Researcher: The target is a cupin domain-containing protein, with this sequence: MHVSKADVPPTLPGFAARAVGDLPTLWEGFAKLVGVGLDITAFGVNIMDLPPDYATTPHDESETGQQELYVALRGAGAVVIDGERHRLDGEHLVAVDAGTGRVLSSGPEGLRVLCIGGVPGGVYERPAWTSDA

The starting minibinder is: GPLDEVLEEAVREGKISEEEAEELREIYEDQINAKDYTPSELKDVEEQLRSAFRYAIRELEKYEKGEISEEELERVKRFLREFPKIPLHFV

Co-folded model of the target and the binder:
């Protein structure tokens, strides 16, 4: 004789899937908010569409403590560190520690770059600017 | 300043009109005056805007050649108006 267990846990989908074109965006599509659009809270992830021959200003992630990985999805460019160019394209990856200054630049065809970040041994917190979408 | 030289050169080379250059100049002035930047911040903002404006000049040239639509060009101009954040973080 067995007692029936009537409790049914809530159904959860357990996944999210979206086309890049359906993601929330900022700055007329320059930033595509992957983490927001897919409800990813464990690490930071966004796509940036750098126009041709574009360069960001130098920055680092000392205040967030984030280590970051850059993956070219389309086009090509570089991550510039201490004045040296490190290729970023379909066959070349660049990872950057929080305290290291970097510039991202795009080549003549532009660069769609997947940017991934997290805190080694710590917790990622979504930055406030992502709520502007 | 140095961005004025970029715009004047683009006009001289026939890539954009004087009217287009003036519109871009007005957007630039609005962006550098958007808040009280320190001298160091202003240098970074101006460098960022120089890159964005070179891109915009190329798109204007494509528009004049019929390679992009008026809607696509207006999107570039809206991007220029919205893009003052320095430093630009990605994650």

Modeller: All structures and binding outcomes here are computed predictions, not measurements.

Researcher: Would you keep or drop Phe90 to Tyr, in the binder's terminal loop?

Modeller: Either way; predicted binding hardly shifts, so the baseline keeps Phe90. Both rings lie against target Met48, Thr56, His59, Leu104 and Cys115. Tyrosine also touches target Tyr70 and hydrogen-bonds to Thr56, so its hydroxyl seems tolerated without net benefit.

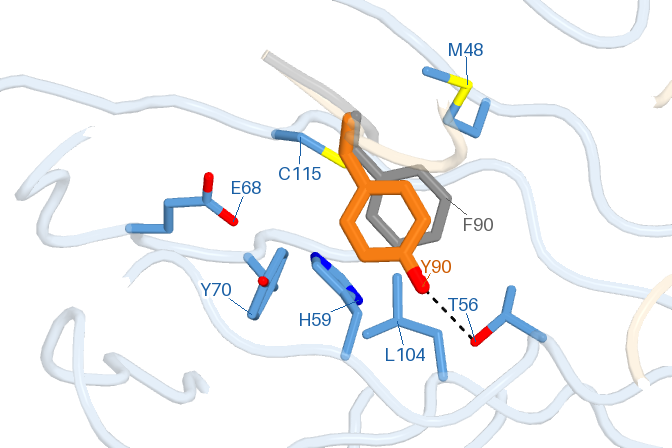
Phe90 to Tyr, with the old side chain gray, the new one orange and target residues, including Met48, Thr56 and Tyr70, blue. The close-ups each come from a single predicted structure, whose polar contacts are dashed; the text follows the consensus of the predictions, so the two can differ.

Researcher: If loop residue Ile86 became Leu, would binding suffer?

Modeller: No, it is predicted to improve, and this candidate becomes the baseline. Either side chain only grazes target Thr57. Binder Phe90 gains contact with target Tyr70, so the benefit may be indirect.

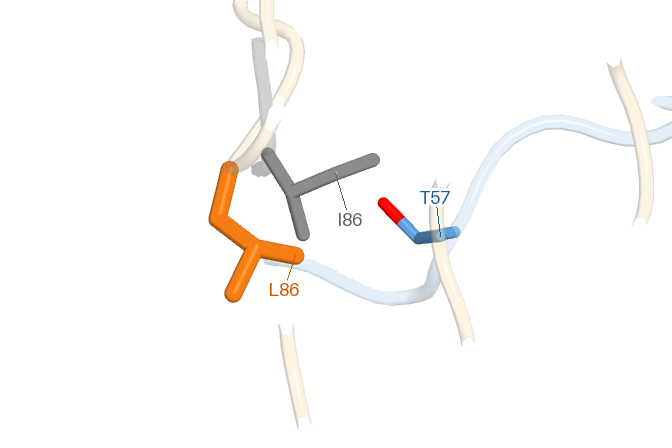
Ile86 to Leu beside target Thr57.

Researcher: Would binding get stronger with Arg58 to Asp, Arg75 to Met, Phe79 to Leu and His89 to Phe?

Modeller: No, it is predicted to weaken sharply, with no reliable placement of the binder. In the baseline, the arginines hydrogen-bond to the target backbone at Pro52, Asp53 and Glu28, Phe79 meets target Trp27 and Phe30, and His89 bonds to target Glu61. Losing several polar links may matter, but no single replacement can be blamed.

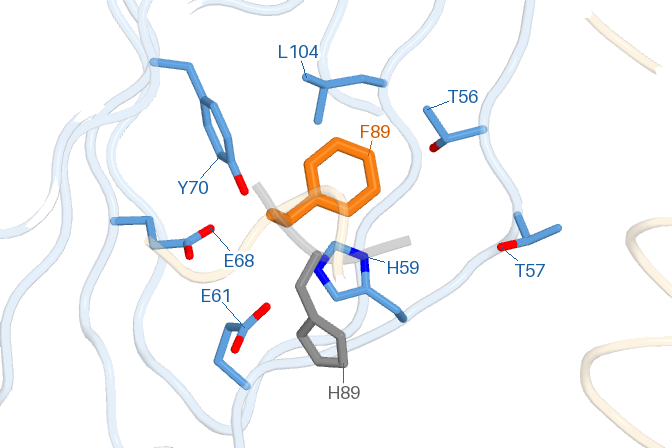
His89 to Phe near target His59 and Glu61.

Researcher: Would you keep or drop Phe90 to Pro?

Modeller: Drop it; modelled binding suffers and the pose becomes uncertain. Proline lacks both the ring that rests against target Met48 and Leu104 and a backbone NH, which may cost the hydrogen bond to target Asn46.

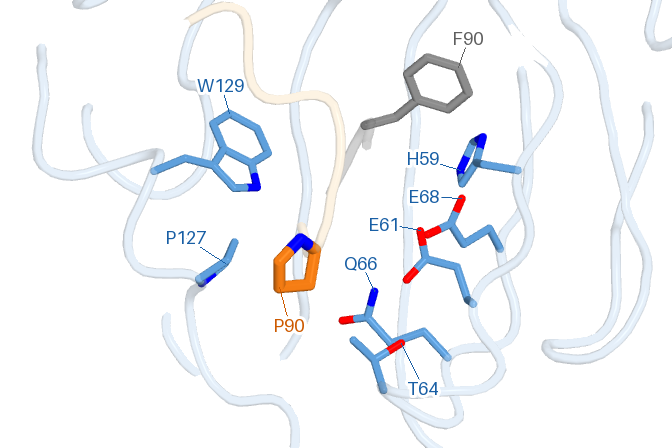
Phe90 to Pro, overlaid on the earlier pose near target His59, Glu61 and Trp129.

Researcher: Would binding suffer with Gln48 to Asn in helix 3 and Arg78 to Tyr in helix 4?

Modeller: Yes, badly, in the prediction, and no dependable pose emerges. Baseline Gln48 hydrogen-bonds to target Thr57, and Arg78 forms a salt bridge with target Glu28. Tyrosine cannot supply that charge, though this pair doesn't separate the two effects.

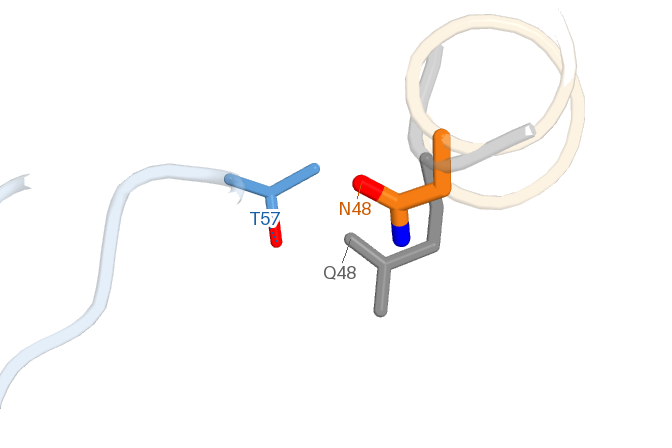
Gln48 to Asn, overlaid on the earlier pose beside target Thr57.

Researcher: If helix 4 carried Lys85 to Glu, would binding get stronger?

Modeller: No, it is expected to weaken, so Lys85 stays. Neither residue touches the target consistently. Elsewhere, binder Phe83 loses target Phe30 and binder Val91 loses target Tyr124, but other contacts form, leaving the cause unclear.

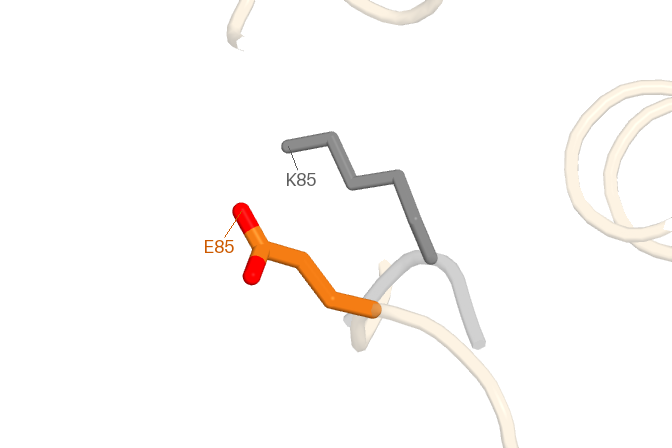
Lys85 to Glu, with no target residue close enough to draw.

Researcher: Would you keep or drop Glu82 to Gln with Phe83 to Gln, both in helix 4?

Modeller: Keep them as the new baseline; predicted binding improves. Glu82 sits near target Glu28, another negative charge, whereas neutral Gln82 hydrogen-bonds to it and to the target's Trp27 backbone. Gln83 gives up the ring's contacts with target Phe30 and Tyr54. Relieved repulsion plausibly outweighs that loss, but neither replacement is tested alone.

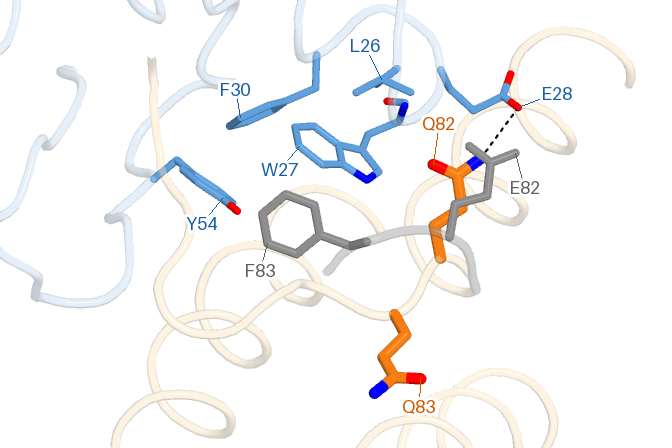
Glu82 to Gln and Phe83 to Gln near target Trp27, Glu28, Phe30 and Tyr54.

Researcher: Would binding suffer with Asp44 to Tyr, Tyr55 to Phe, Phe79 to Met and Pro87 to Asn?

Modeller: Yes, computed binding falls steeply, and the binder has no trustworthy pose. The original residues touch, respectively, target Thr57 and Pro58, Pro51 and Pro52, the patch around Phe30, and His59. With so much of the interface altered together, the cause is unresolved.

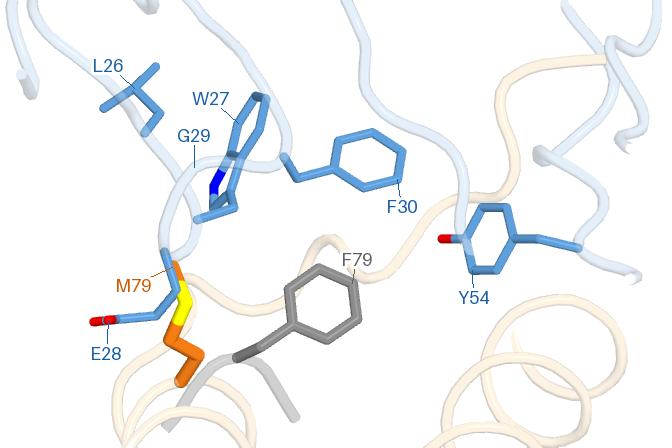
Phe79 to Met, overlaid on the earlier pose near target Trp27, Glu28 and Phe30.

Researcher: On this baseline, would Phe90 to Pro strengthen binding?

Modeller: No, predicted binding weakens. Proline leaves the target pocket around Met48, Leu104 and Cys115 and loses the bond to Asn46, settling by target Glu61, Thr64 and Trp129. Those contacts apparently cannot make up for a filled pocket.

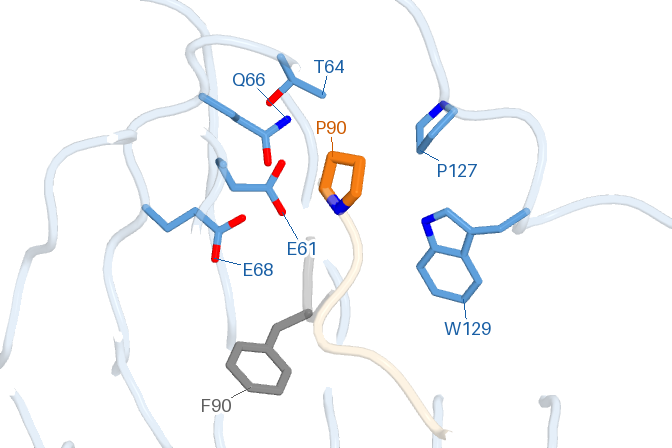
Phe90 to Pro near target Glu61, Thr64 and Trp129, with the old binder overlaid on the new pose.

Researcher: Would you keep or drop a candidate with Asp4 to Glu, Gln48 to Asn, Leu86 to Ile and Leu88 to Pro?

Modeller: Keep it; modelled binding improves, and all four carry forward. Asn48 retains the hydrogen bond to target Tyr54 and adds one to the Ala55 backbone. Ile86 takes over Leu88's contacts with target Trp27 and Phe30, while Pro88 makes a backbone hydrogen bond to target His59, perhaps also stiffening the loop. Position 4, in helix 1, makes no consistent contact. The credit cannot be divided.

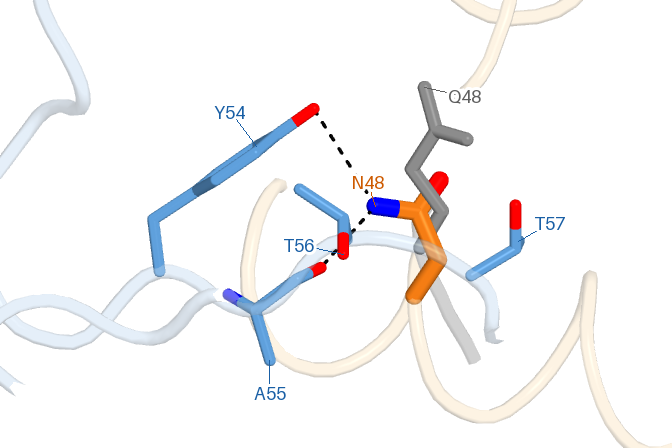
Gln48 to Asn beside target Tyr54, Ala55 and Thr57.

Researcher: If Asn48 became Gly, would binding suffer?

Modeller: Yes, it is predicted to suffer. Glycine loses the hydrogen bonds to target Tyr54 and Ala55 and scarcely reaches Thr57. Binder Ser51 and Ala52 also lose target Tyr54, suggesting that the amide holds this stretch of helix in place.

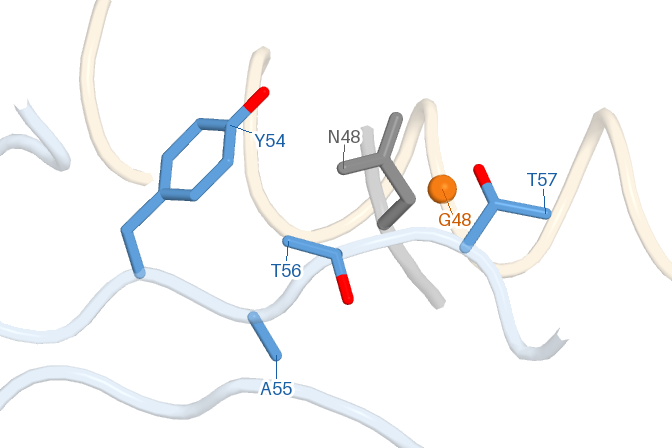
Asn48 to Gly beside target Tyr54, Ala55 and Thr57.

Researcher: Would Asp44 to Ala, in helix 3, make binding stronger?

Modeller: No, computed binding weakens. Both residues touch target Pro58, so local contacts don't explain it. Farther away, binder His89 loses target His59, and binder Val91 loses its backbone bond to target Gln66.

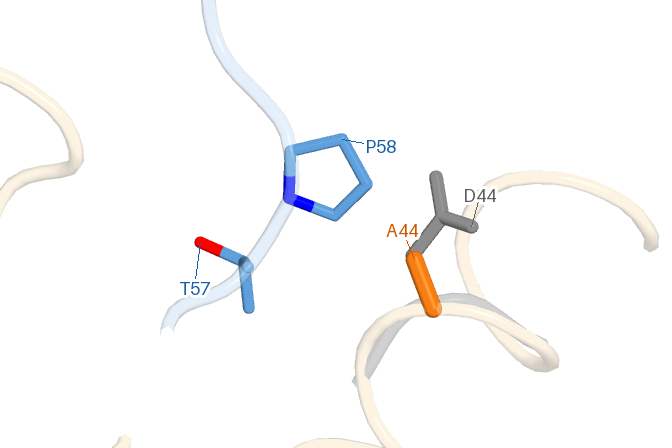
Asp44 to Ala near target Thr57 and Pro58.

Researcher: Would you keep or drop Gln31 to Asn with His89 to Gly?

Modeller: Keep both in the baseline; binding is expected to improve. Position 31, in helix 2, has no lasting target contact. Gly89 surrenders histidine's hydrogen bond to target Glu61, while binder helix 3 gains contacts with target Ala55, Thr56 and Thr57. A more flexible loop may let the binder settle differently, though glycine's effect isn't isolated.

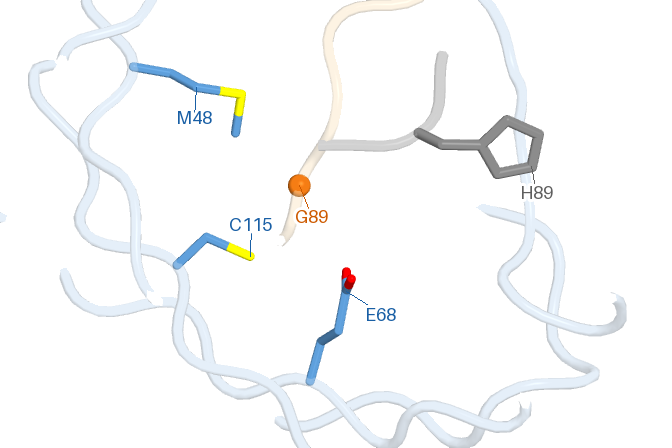
His89 to Gly near target Met48, Glu68 and Cys115, with the old binder overlaid on the new pose.

Researcher: Would binding suffer with Asn48 to Leu, Arg75 to Tyr, Lys85 to Leu and Pro87 to Gly?

Modeller: Yes, the predicted loss is large, with no convincing pose. Leucine cannot make Asn48's hydrogen bonds to target Tyr54 and Ala55, and glycine removes the ring lying against target Trp27 and Phe30. Arg75's bond to the target's Glu28 backbone is also at risk, while Lys85 only brushes target Trp27. Any of these could contribute.

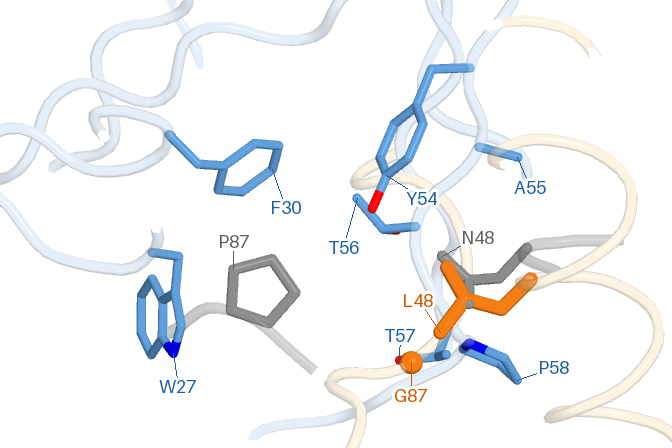
Asn48 to Leu and Pro87 to Gly, overlaid on the earlier pose near target Trp27, Phe30 and Tyr54.

Researcher: If the binder's terminal Val91 became Ile, would binding get stronger?

Modeller: No, modelled binding weakens. Valine lightly touches target Gly44, Val45, Asn46 and Tyr124, whereas isoleucine rests against Asn46. The extra carbon may fit poorly, but these contacts say little about why.

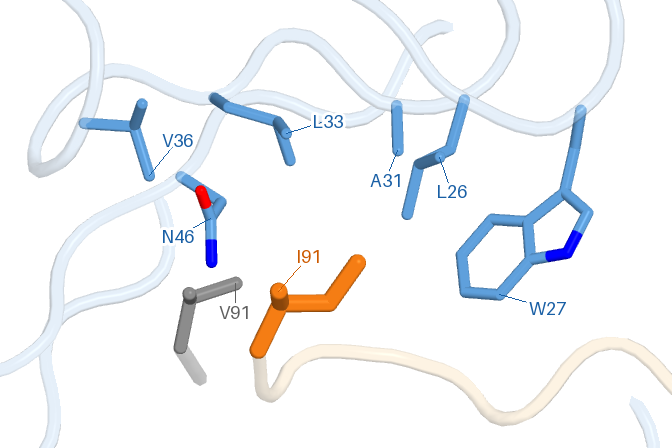
Val91 to Ile near target Trp27, Leu33 and Asn46.

Researcher: Would you keep or drop Phe90 to Leu?

Modeller: Either way; predicted binding holds about steady, and Phe90 stays. In this baseline its contacts with target Asn46, Glu68 and Cys115 are faint. Leucine meets target Trp27, Phe30, Met48 and Trp129 and makes a backbone bond to Asn46, suggesting that another sizeable hydrophobic residue can serve.

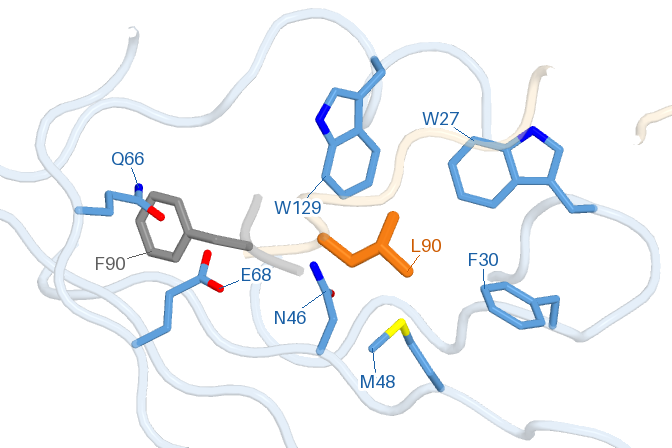
Phe90 to Leu among target Trp27, Phe30, Met48 and Trp129.

Researcher: Would binding suffer with Tyr55 to Leu and Arg58 to His, both in helix 3?

Modeller: Yes, it is predicted to suffer greatly. Leucine keeps the contact with target Pro51, but histidine loses arginine's hydrogen bond to the target's Pro52 backbone, and other contacts along the helix disappear. Arginine's reach may be important, although both replacements could contribute.

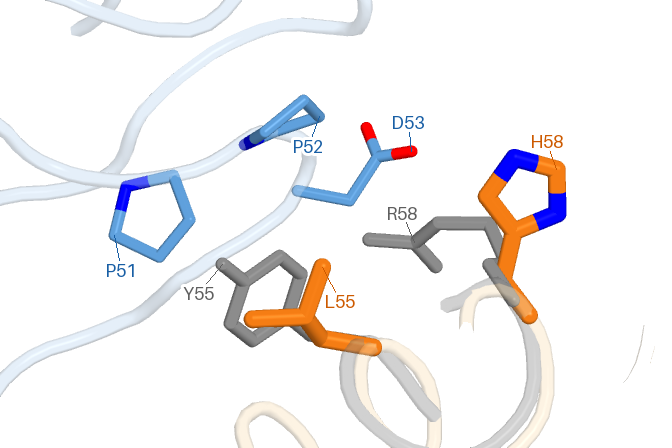
Tyr55 to Leu and Arg58 to His beside target Pro51, Pro52 and Asp53.

Researcher: Would Lys85 to Glu strengthen binding on the present baseline?

Modeller: Yes, computed binding gets stronger, and Glu85 is kept. Either residue only skims target Trp27. However, binder Arg58 gains a salt bridge to target Asp53, Phe79 reaches target Pro51, and Gln82 bonds to target Glu28. Since the same replacement hurts on an earlier baseline, its effect seems indirect and dependent on the surrounding sequence.

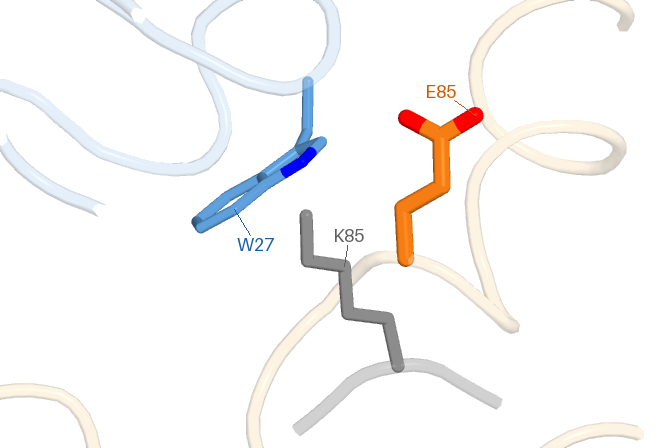
Lys85 to Glu near target Trp27, with the old binder overlaid on the new pose.

Researcher: With that in place, would you keep or drop Val91 to Ile?

Modeller: Drop it; predicted binding suffers. Both residues nestle against target Gly44, Glu68, Cys115, Ile116 and Gly117, but isoleucine touches target Gln66 without valine's backbone hydrogen bond to it. Its bulk may displace the chain end.

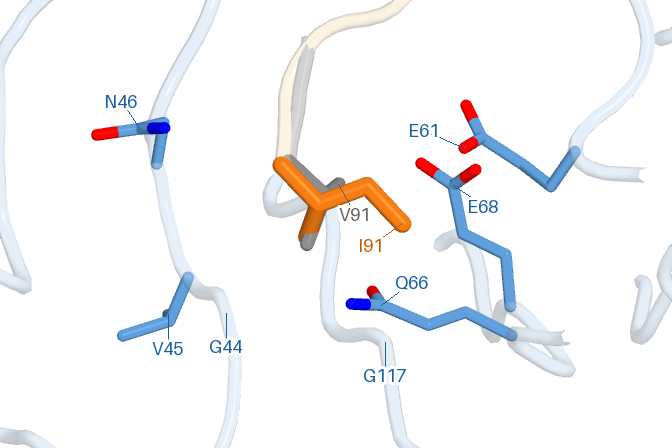
Val91 to Ile near target Gly44, Gln66, Glu68 and Gly117.

Researcher: Which design is best overall?

Modeller: The baseline carrying Glu85, which has a confidently modelled interface and far better predicted binding than the start. It also retains Glu4, Asn31, Asn48, Gln82, Gln83, Pro88 and Gly89, with position 86 back at Ile.

Its sequence is: GPLEEVLEEAVREGKISEEEAEELREIYEDNINAKDYTPSELKDVEENLRSAFRYAIRELEKYEKGEISEEELERVKRFLRQQPEIPPGFV

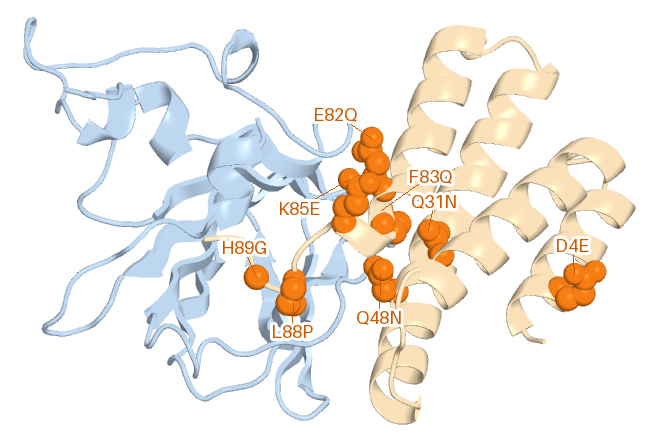
The final complex, with the target pale blue, the binder pale orange and side chains that differ from the start as orange spheres.

Researcher: What does this target want from a binder?

Modeller: In helix 3, the predictions favor Asp44 over alanine, a hydrogen-bonding amide at 48 for target Tyr54 and Ala55, Tyr55 against target Pro51 and Pro52, and a long, positive Arg58 for target Asp53.

In helix 4, they favor Arg75, Arg78 and neutral Gln82 around target Glu28, with aromatic Phe79 against target Phe30 and Gln83 bonding to target Tyr54. Glu85 helps only in the later setting.

In the loop, they favor nonpolar Ile86 and Pro87 on target Trp27, followed by Pro88 and Gly89. Position 90 suits a large hydrophobic side chain near target Met48, and 91 a compact valine.

They disfavor proline at 90, isoleucine at 91 and glycine at 48. Every candidate that removes an interface arginine also fares far worse, although that evidence, like much of the support for the other choices, comes from grouped replacements.